# Side-chain changes in a minibinder against a DUF2200 protein

The target was a DUF2200 domain-containing protein from Bacillota.

Target sequence: MTRELKKMLFKDIFPLYVNKVERKGHTRQELIDMLNWLCGYDETDIKVCIDKNIDLETFFMDCPKLNPNRKNVTGTICNVKIQDIEDEMIQDIRIMDKLVDDIAKGKKKQIWKS

Starting binder sequence: SPEREREARREIRRLRRELREAKREYRRMRAAGLTDEDDSITGMFLDIQYYADYLRNKFLGPEAQAALREIIDEAGKYA

Co-folded model of the target and the binder:
């Protein structure tokens, strides 16, 4: 499954993220703010990614600005330590997954300073 | 096609087994008084949702679609 993550469509994943954060009392806007911090997309860009069936590989390749401070995100997701992931794009997908989980759990994002 | 429908049922059966296993791990964590601070257990449910969405794009029959939607919704309670 891991090698297929790059081919997942953002349009399929974004609603799962929205549901996850909203079920825990957090907002779609918090999710959008995180995506802006992580990779420079605003809400209009996100809508385009959904409408154009952008996969996760294209999502990260074409993003406006991949934040270098994302590398400070550590911990485990899906039974894998993020810092141990060798494929940079898979690591970035898992960083995104971890940040969504942090939103859902109400954790403050000290790394969102920049 | 009957062949593709059998393939879909096999994949769905496998994914249902994975969902049951993830739920058992979740219950063990809760019974031990632990929290999922590292997201190792809840991450398993997210991966189940991802794989179910992949299968929904592969198997377009209504029976498969309904079963996979059910799996996505159920995993979502734990993700």
């Amino acid at each position: 499954m891991t090698r297929e993550l790059k081919k997942m469509l953002f349009k399929d994943i974004f609603p799962l993220y929205v549901n996850k954060v909203e079920r825990k009392g957090h907002t779609r806007q918090e999710l959008i703010d995180m995506l802006n911090w992580l990779c420079g997309y605003d809400e209009t860009d996100i809508k385009v990614c959904i409408d154009k069936n952008i996969d996760l590989e294209t999502f990260f390749m074409d993003c406006p600005k991949l934040n270098p401070n994302r590398k400070n995100v550590t911990g485990t997701i899906c039974n894998v330590k993020i810092q141990d992931i060798e494929d940079e794009m898979i690591q970035d997908i898992r960083i995104m997954d971890k940040l969504v989980d942090d939103i859902a759990k109400g954790k403050k994002k000290q790394i969102w300073k920049s | 096609s009957p062949e593709r429908e059998r393939e879909a049922r096999r994949e769905i059966r496998r994914l249902r087994r994975e969902l049951r296993e993830a739920k058992r791990e979740y219950r063990r964590m809760r019974a031990a008084g632990l929290t999922d601070e590292d997201d190792s257990i809840t991450g398993m449910f997210l991966d189940i949702q991802y794989y179910a969405d992949y299968l929904r794009n592969k198997f377009l029959g209504p029976e498969a679609q309904a079963a996979l939607r059910e799996i996505i919704d159920e995993a979502g309670k734990y993700a």

All structures, and every gain, loss or lack of change in binding described here, were computed rather than measured.

## Helix 2 opposite target R94 and D97

The first mutant, Y50K in binder helix 2, was predicted to bind far more tightly than the starting design. The tyrosine had lain against target L5, M8, I13, L16 and D97, with hydrogen bonds to Y17 and D97. Lysine kept the contacts with M8 and I13 and formed a salt bridge with D97, although it came near the positive charge of target R94. Pairing with D97 probably outweighed the loss of the ring. Elsewhere, binder D39 gained a salt bridge with target K20, and binder L46 shifted from target D97 to L16. This mutant became the parent, the design on which further changes were made and against which they were judged.

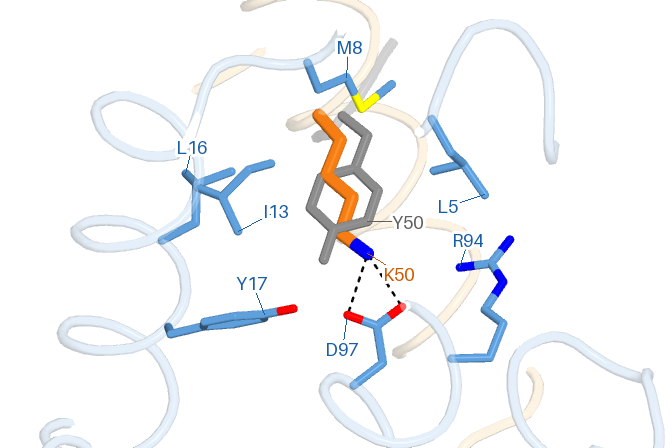
Y50K among target L5, M8, I13, L16, Y17, R94 and D97, with the old side chain gray, the new one orange and target residues blue. Here and below, any dashes link polar atoms that lie close in one sampled model; the text goes by what most predictions agree on, which may be fewer bonds.

D47A, a turn earlier in the same helix, made the modelled interaction much weaker and was dropped. The aspartate had formed a salt bridge with target R94 and touched M1, whereas alanine only grazed M1 and C78. The bridge was apparently worth more than any relief from removing a negative charge near target D97.

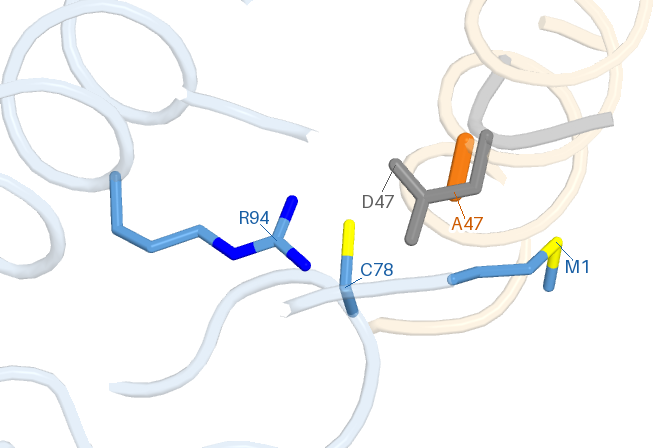
D47A with target M1, C78 and R94.

## Helix 1, the loop and the C terminus

In helix 1, R14E left predicted binding about the same. The arginine had been close to the similarly charged target R3, but glutamate found no steady partner on the target. Reversing the charge thus created no salt bridge, and the parent was retained.

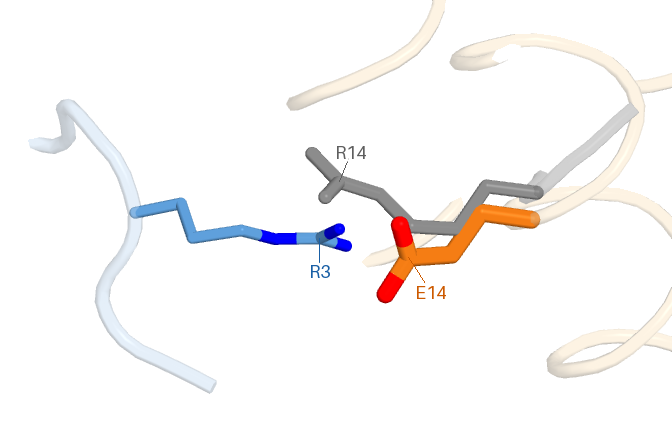
R14E and target R3.

D39G, in the loop before helix 2, gave a better predicted binder. The aspartate had bridged to target K20 and rested against I77 and D101, placing its carboxylate near that of D101. Glycine made only glancing contact here, while binder S40 and T42 gained hydrogen bonds to target N79 and K20, respectively. Less repulsion, or a backbone freer to settle against the target, may have compensated for the lost bridge. The change joined Y50K in the parent.

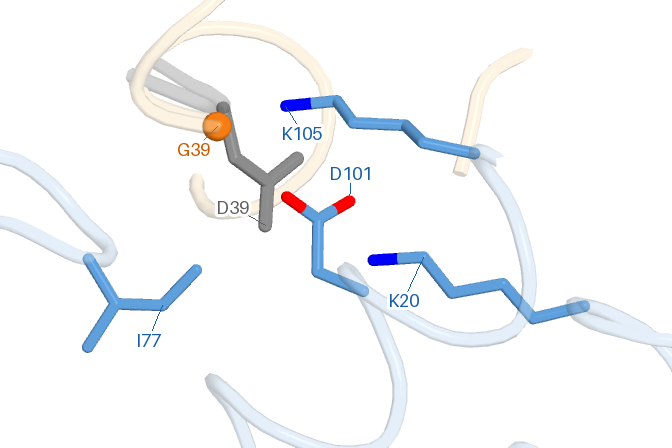
D39G with target K20, I77, D101 and K105.

At the binder's C terminus, A79I was predicted to be severely damaging. Both residues hydrogen-bonded to target R23 through the backbone, and isoleucine added a contact with target K20. However, the hydrogen bond from binder T42 to K20 disappeared, as did that from the binder K77 backbone to R23. The branched side chain may have disturbed this polar arrangement, and alanine was kept.

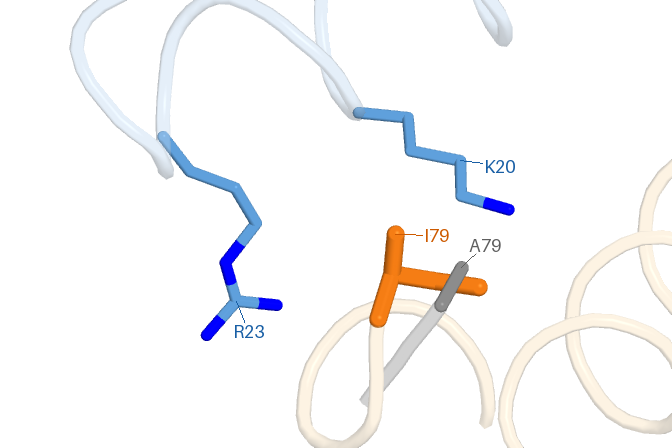
A79I beside target K20 and R23.

E18H in helix 1 was predicted to be tolerated, without advantage. Histidine lay against target M1 just as glutamate had, suggesting that this contact did not require an acid. The parent kept E18.

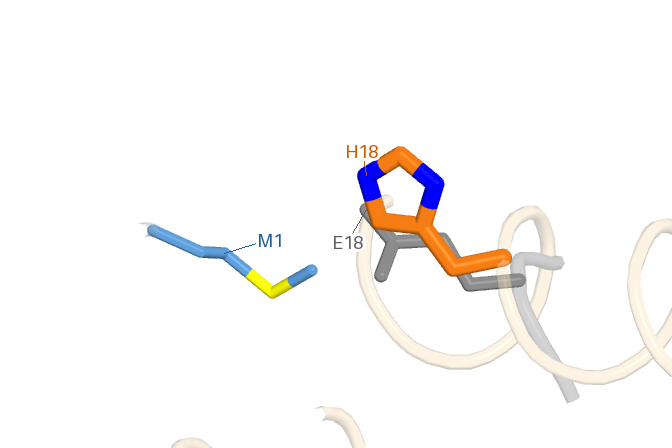
E18H beside target M1.

## Helix 2 near target D12 and L16, and flanking sites

With D53A in helix 2, the modelled interaction became stronger. The aspartate had sat against target D12, bringing negative charges together. Alanine preserved the contact without the charge, so relief of repulsion was the likely cause. Binder L46 lost its contact with target L16 in this mutant, which became the parent and carried Y50K, D39G and D53A.

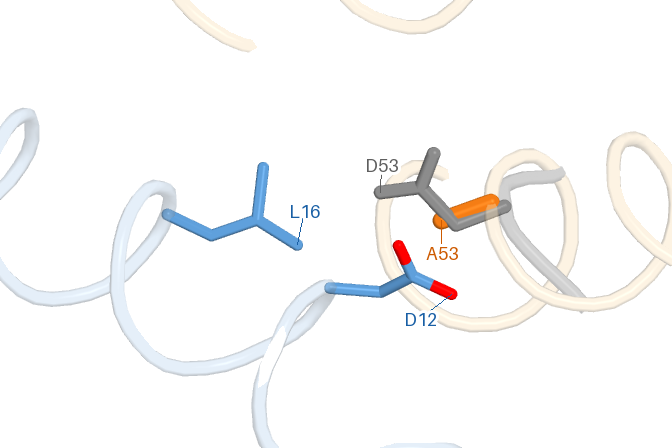
D53A with target D12 and L16.

The loop change E37Q had no appreciable effect on predicted binding and was not adopted. Either residue hydrogen-bonded to target K105 through its backbone, which may explain why neutralizing the side chain mattered little.

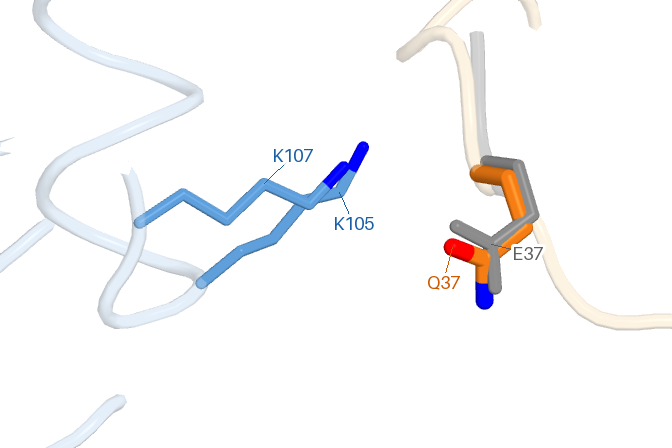
E37Q with target K105 and K107.

R14Q, in helix 1, was predicted to bind about as tightly as the parent. In this background the arginine had no persistent target contact, and glutamine only brushed target R3. There seemed little to gain or lose, and R14 stayed.

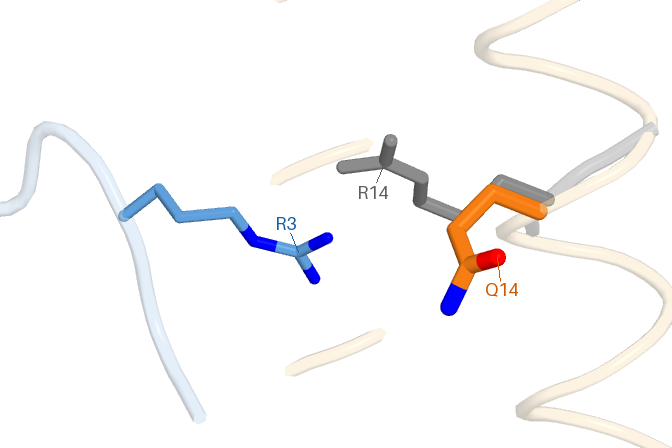
R14Q and target R3.

The loop mutant E37M was neither a better nor a poorer predicted binder. Its backbone retained the hydrogen bond to target K105 and added another to K107. Neither bond involved the hydrophobic side chain, and the change was not carried forward.

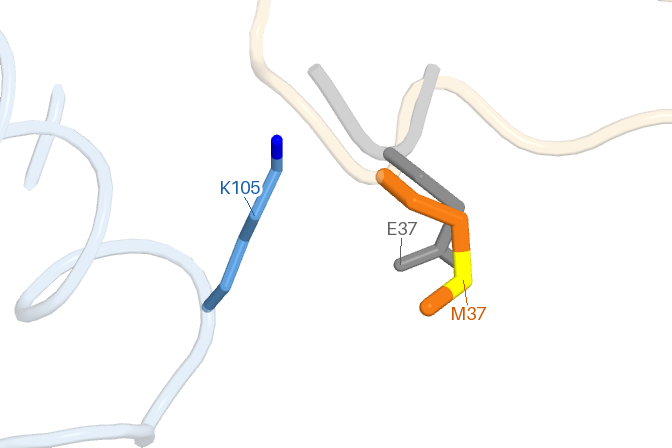
E37M beside target K105.

L46F in helix 2 was predicted to bind more weakly. Leucine had contacted target Y17, while phenylalanine reached L16 and K20 as well, and binder Y51 gained a contact with target E4. These added contacts did not explain the decline, although the larger, rigid ring may have fitted the site less comfortably. The parent kept leucine.

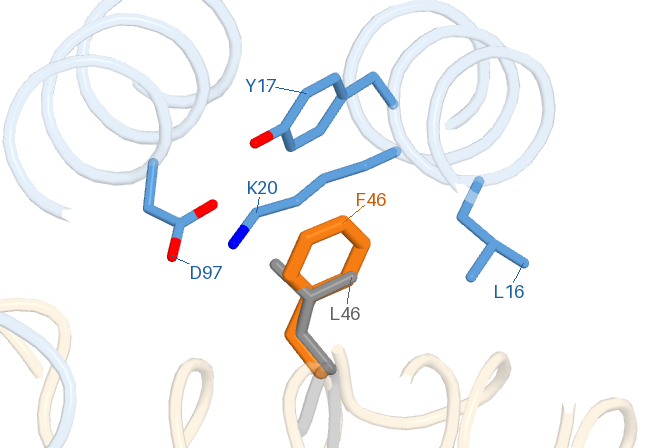
L46F among target L16, Y17, K20 and D97.

## The loop, early helix 2 and helix 3

T35D, in the loop, left the modelled interaction essentially unchanged. Neither threonine nor aspartate engaged the target consistently, so the added charge presumably lay too far away to matter. It was not retained.

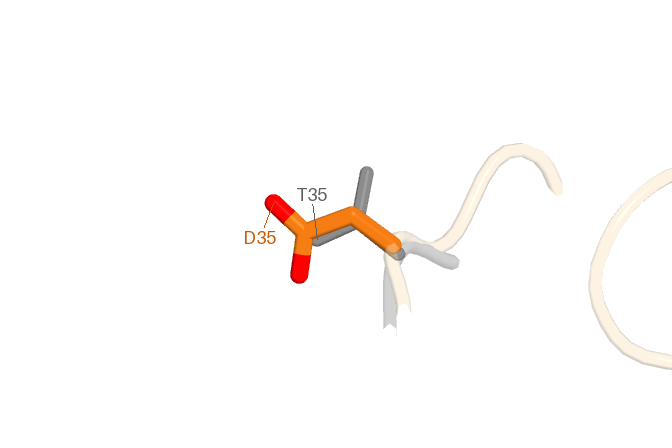
T35D, with no target residue near enough to be drawn.

At the start of helix 2, S40L was predicted to be neutral. Serine's hydrogen bond to target N79 gave way to a packing contact between leucine and the same residue. The exchange appeared roughly even, and serine stayed.

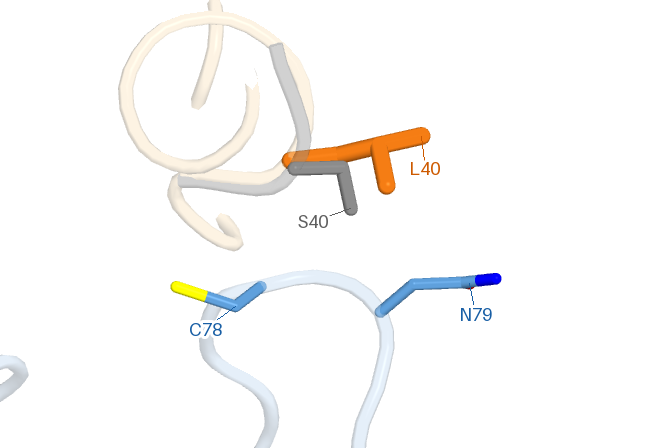
S40L with target C78 and N79.

D47E in helix 2 was predicted to be tolerated but did not displace the parent. Glutamate preserved the salt bridge with target R94, the contact with M1 and the proximity to D97, and it also reached C78. Together with D47A, this suggested that the negative charge mattered more than the exact length of the side chain.

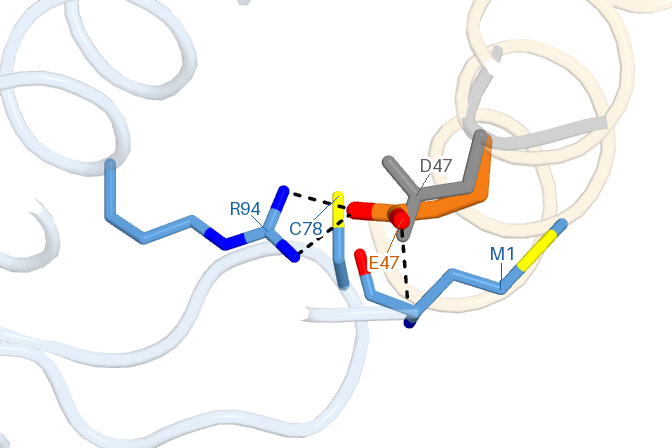
D47E with target M1, C78 and R94.

Predicted binding held steady with the loop change D38T. Threonine rested against target T76 as aspartate had, so the contact seemed indifferent to the loss of charge. The parent was unchanged.

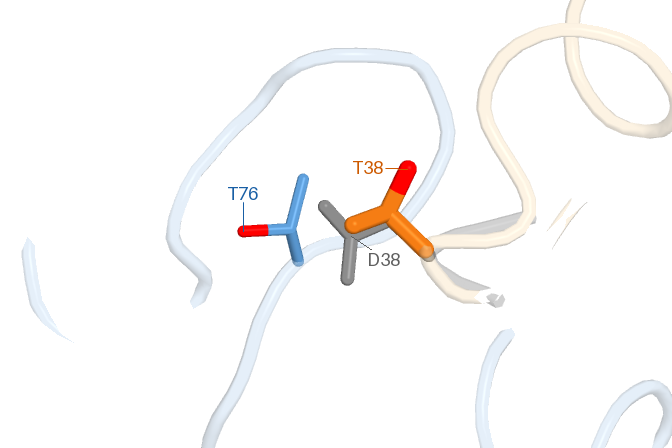
D38T beside target T76.

S40H in helix 2 gave a predicted binder on a par with the parent and was set aside. Like leucine, histidine touched target N79 without the serine's hydrogen bond, implying that this site had room for larger residues.

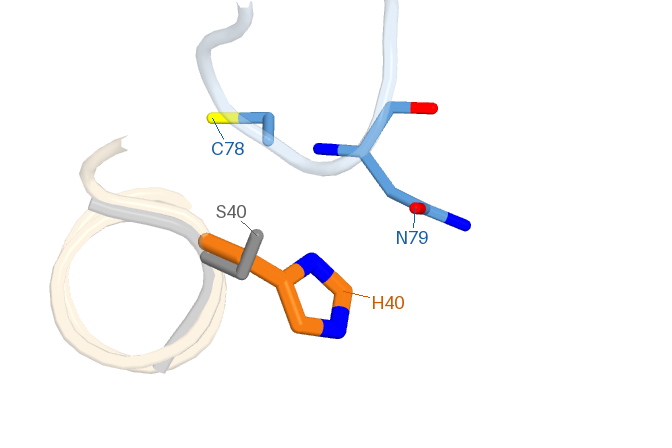
S40H with target C78 and N79.

In helix 3, K77R made the modelled interaction neither stronger nor weaker. The hydrogen bond to target R23 came from the backbone in both cases, so exchanging the basic side chains probably altered little. Lysine was retained.

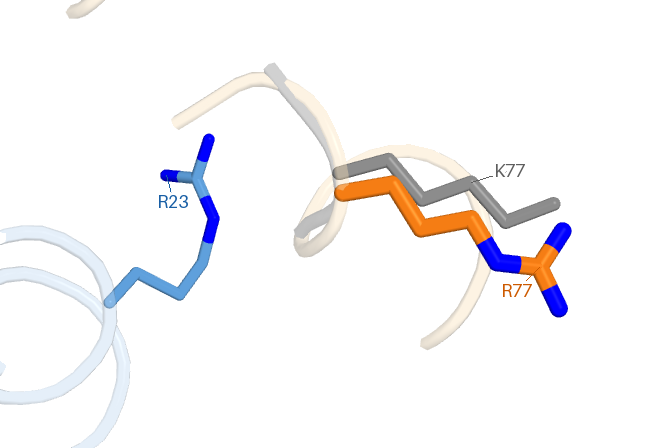
K77R beside target R23.

## The interface as a whole

The best design combined Y50K, D39G and D53A and was predicted to bind far more tightly than the starting design, with a confidently modelled interface.

Final binder sequence: SPEREREARREIRRLRRELREAKREYRRMRAAGLTDEDGSITGMFLDIQKYAAYLRNKFLGPEAQAALREIIDEAGKYA

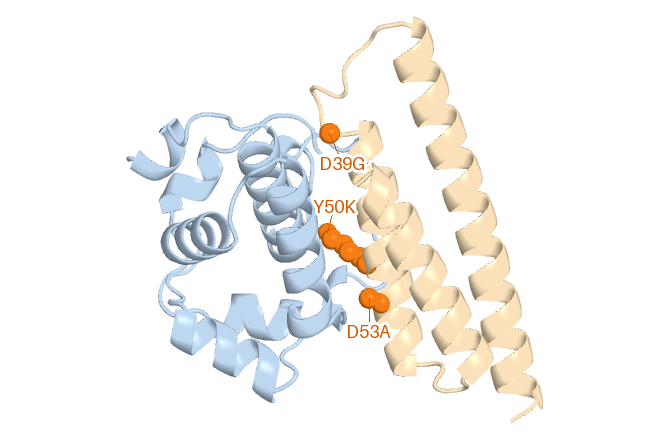
The whole final complex, with the target pale blue, the binder pale orange and the side chains that differ from the start as orange spheres.

Helix 2 carried the center of the modelled interface, where the predictions favored complementary charges: lysine at binder position 50 facing target D97, and aspartate or glutamate at 47 facing target R94. They also favored alanine at 53 and glycine at 39 over aspartates that lay close to target D12 and D101, and leucine over phenylalanine at 46. Binder Q49, Y51, Y54 and N57 extended this face across target R3, E4, K7, M8, D12 and L16, but they were never varied, so their preferences remained unknown.

At the edges, the backbone of binder residues 36 and 37 held target K105, that of residues 77 and 79 held target R23, and binder T42 hydrogen-bonded to target K20. Binder positions 14, 18, 35, 37, 38, 40 and 77 accepted the substitutions tried with no clear predicted gain or loss. Overall, the predictions favored binders that kept the salt bridges at 47 and 50, avoided aspartate at 39 and 53, and did not add bulk at 46 or 79, where the larger side chains ran up against target K20.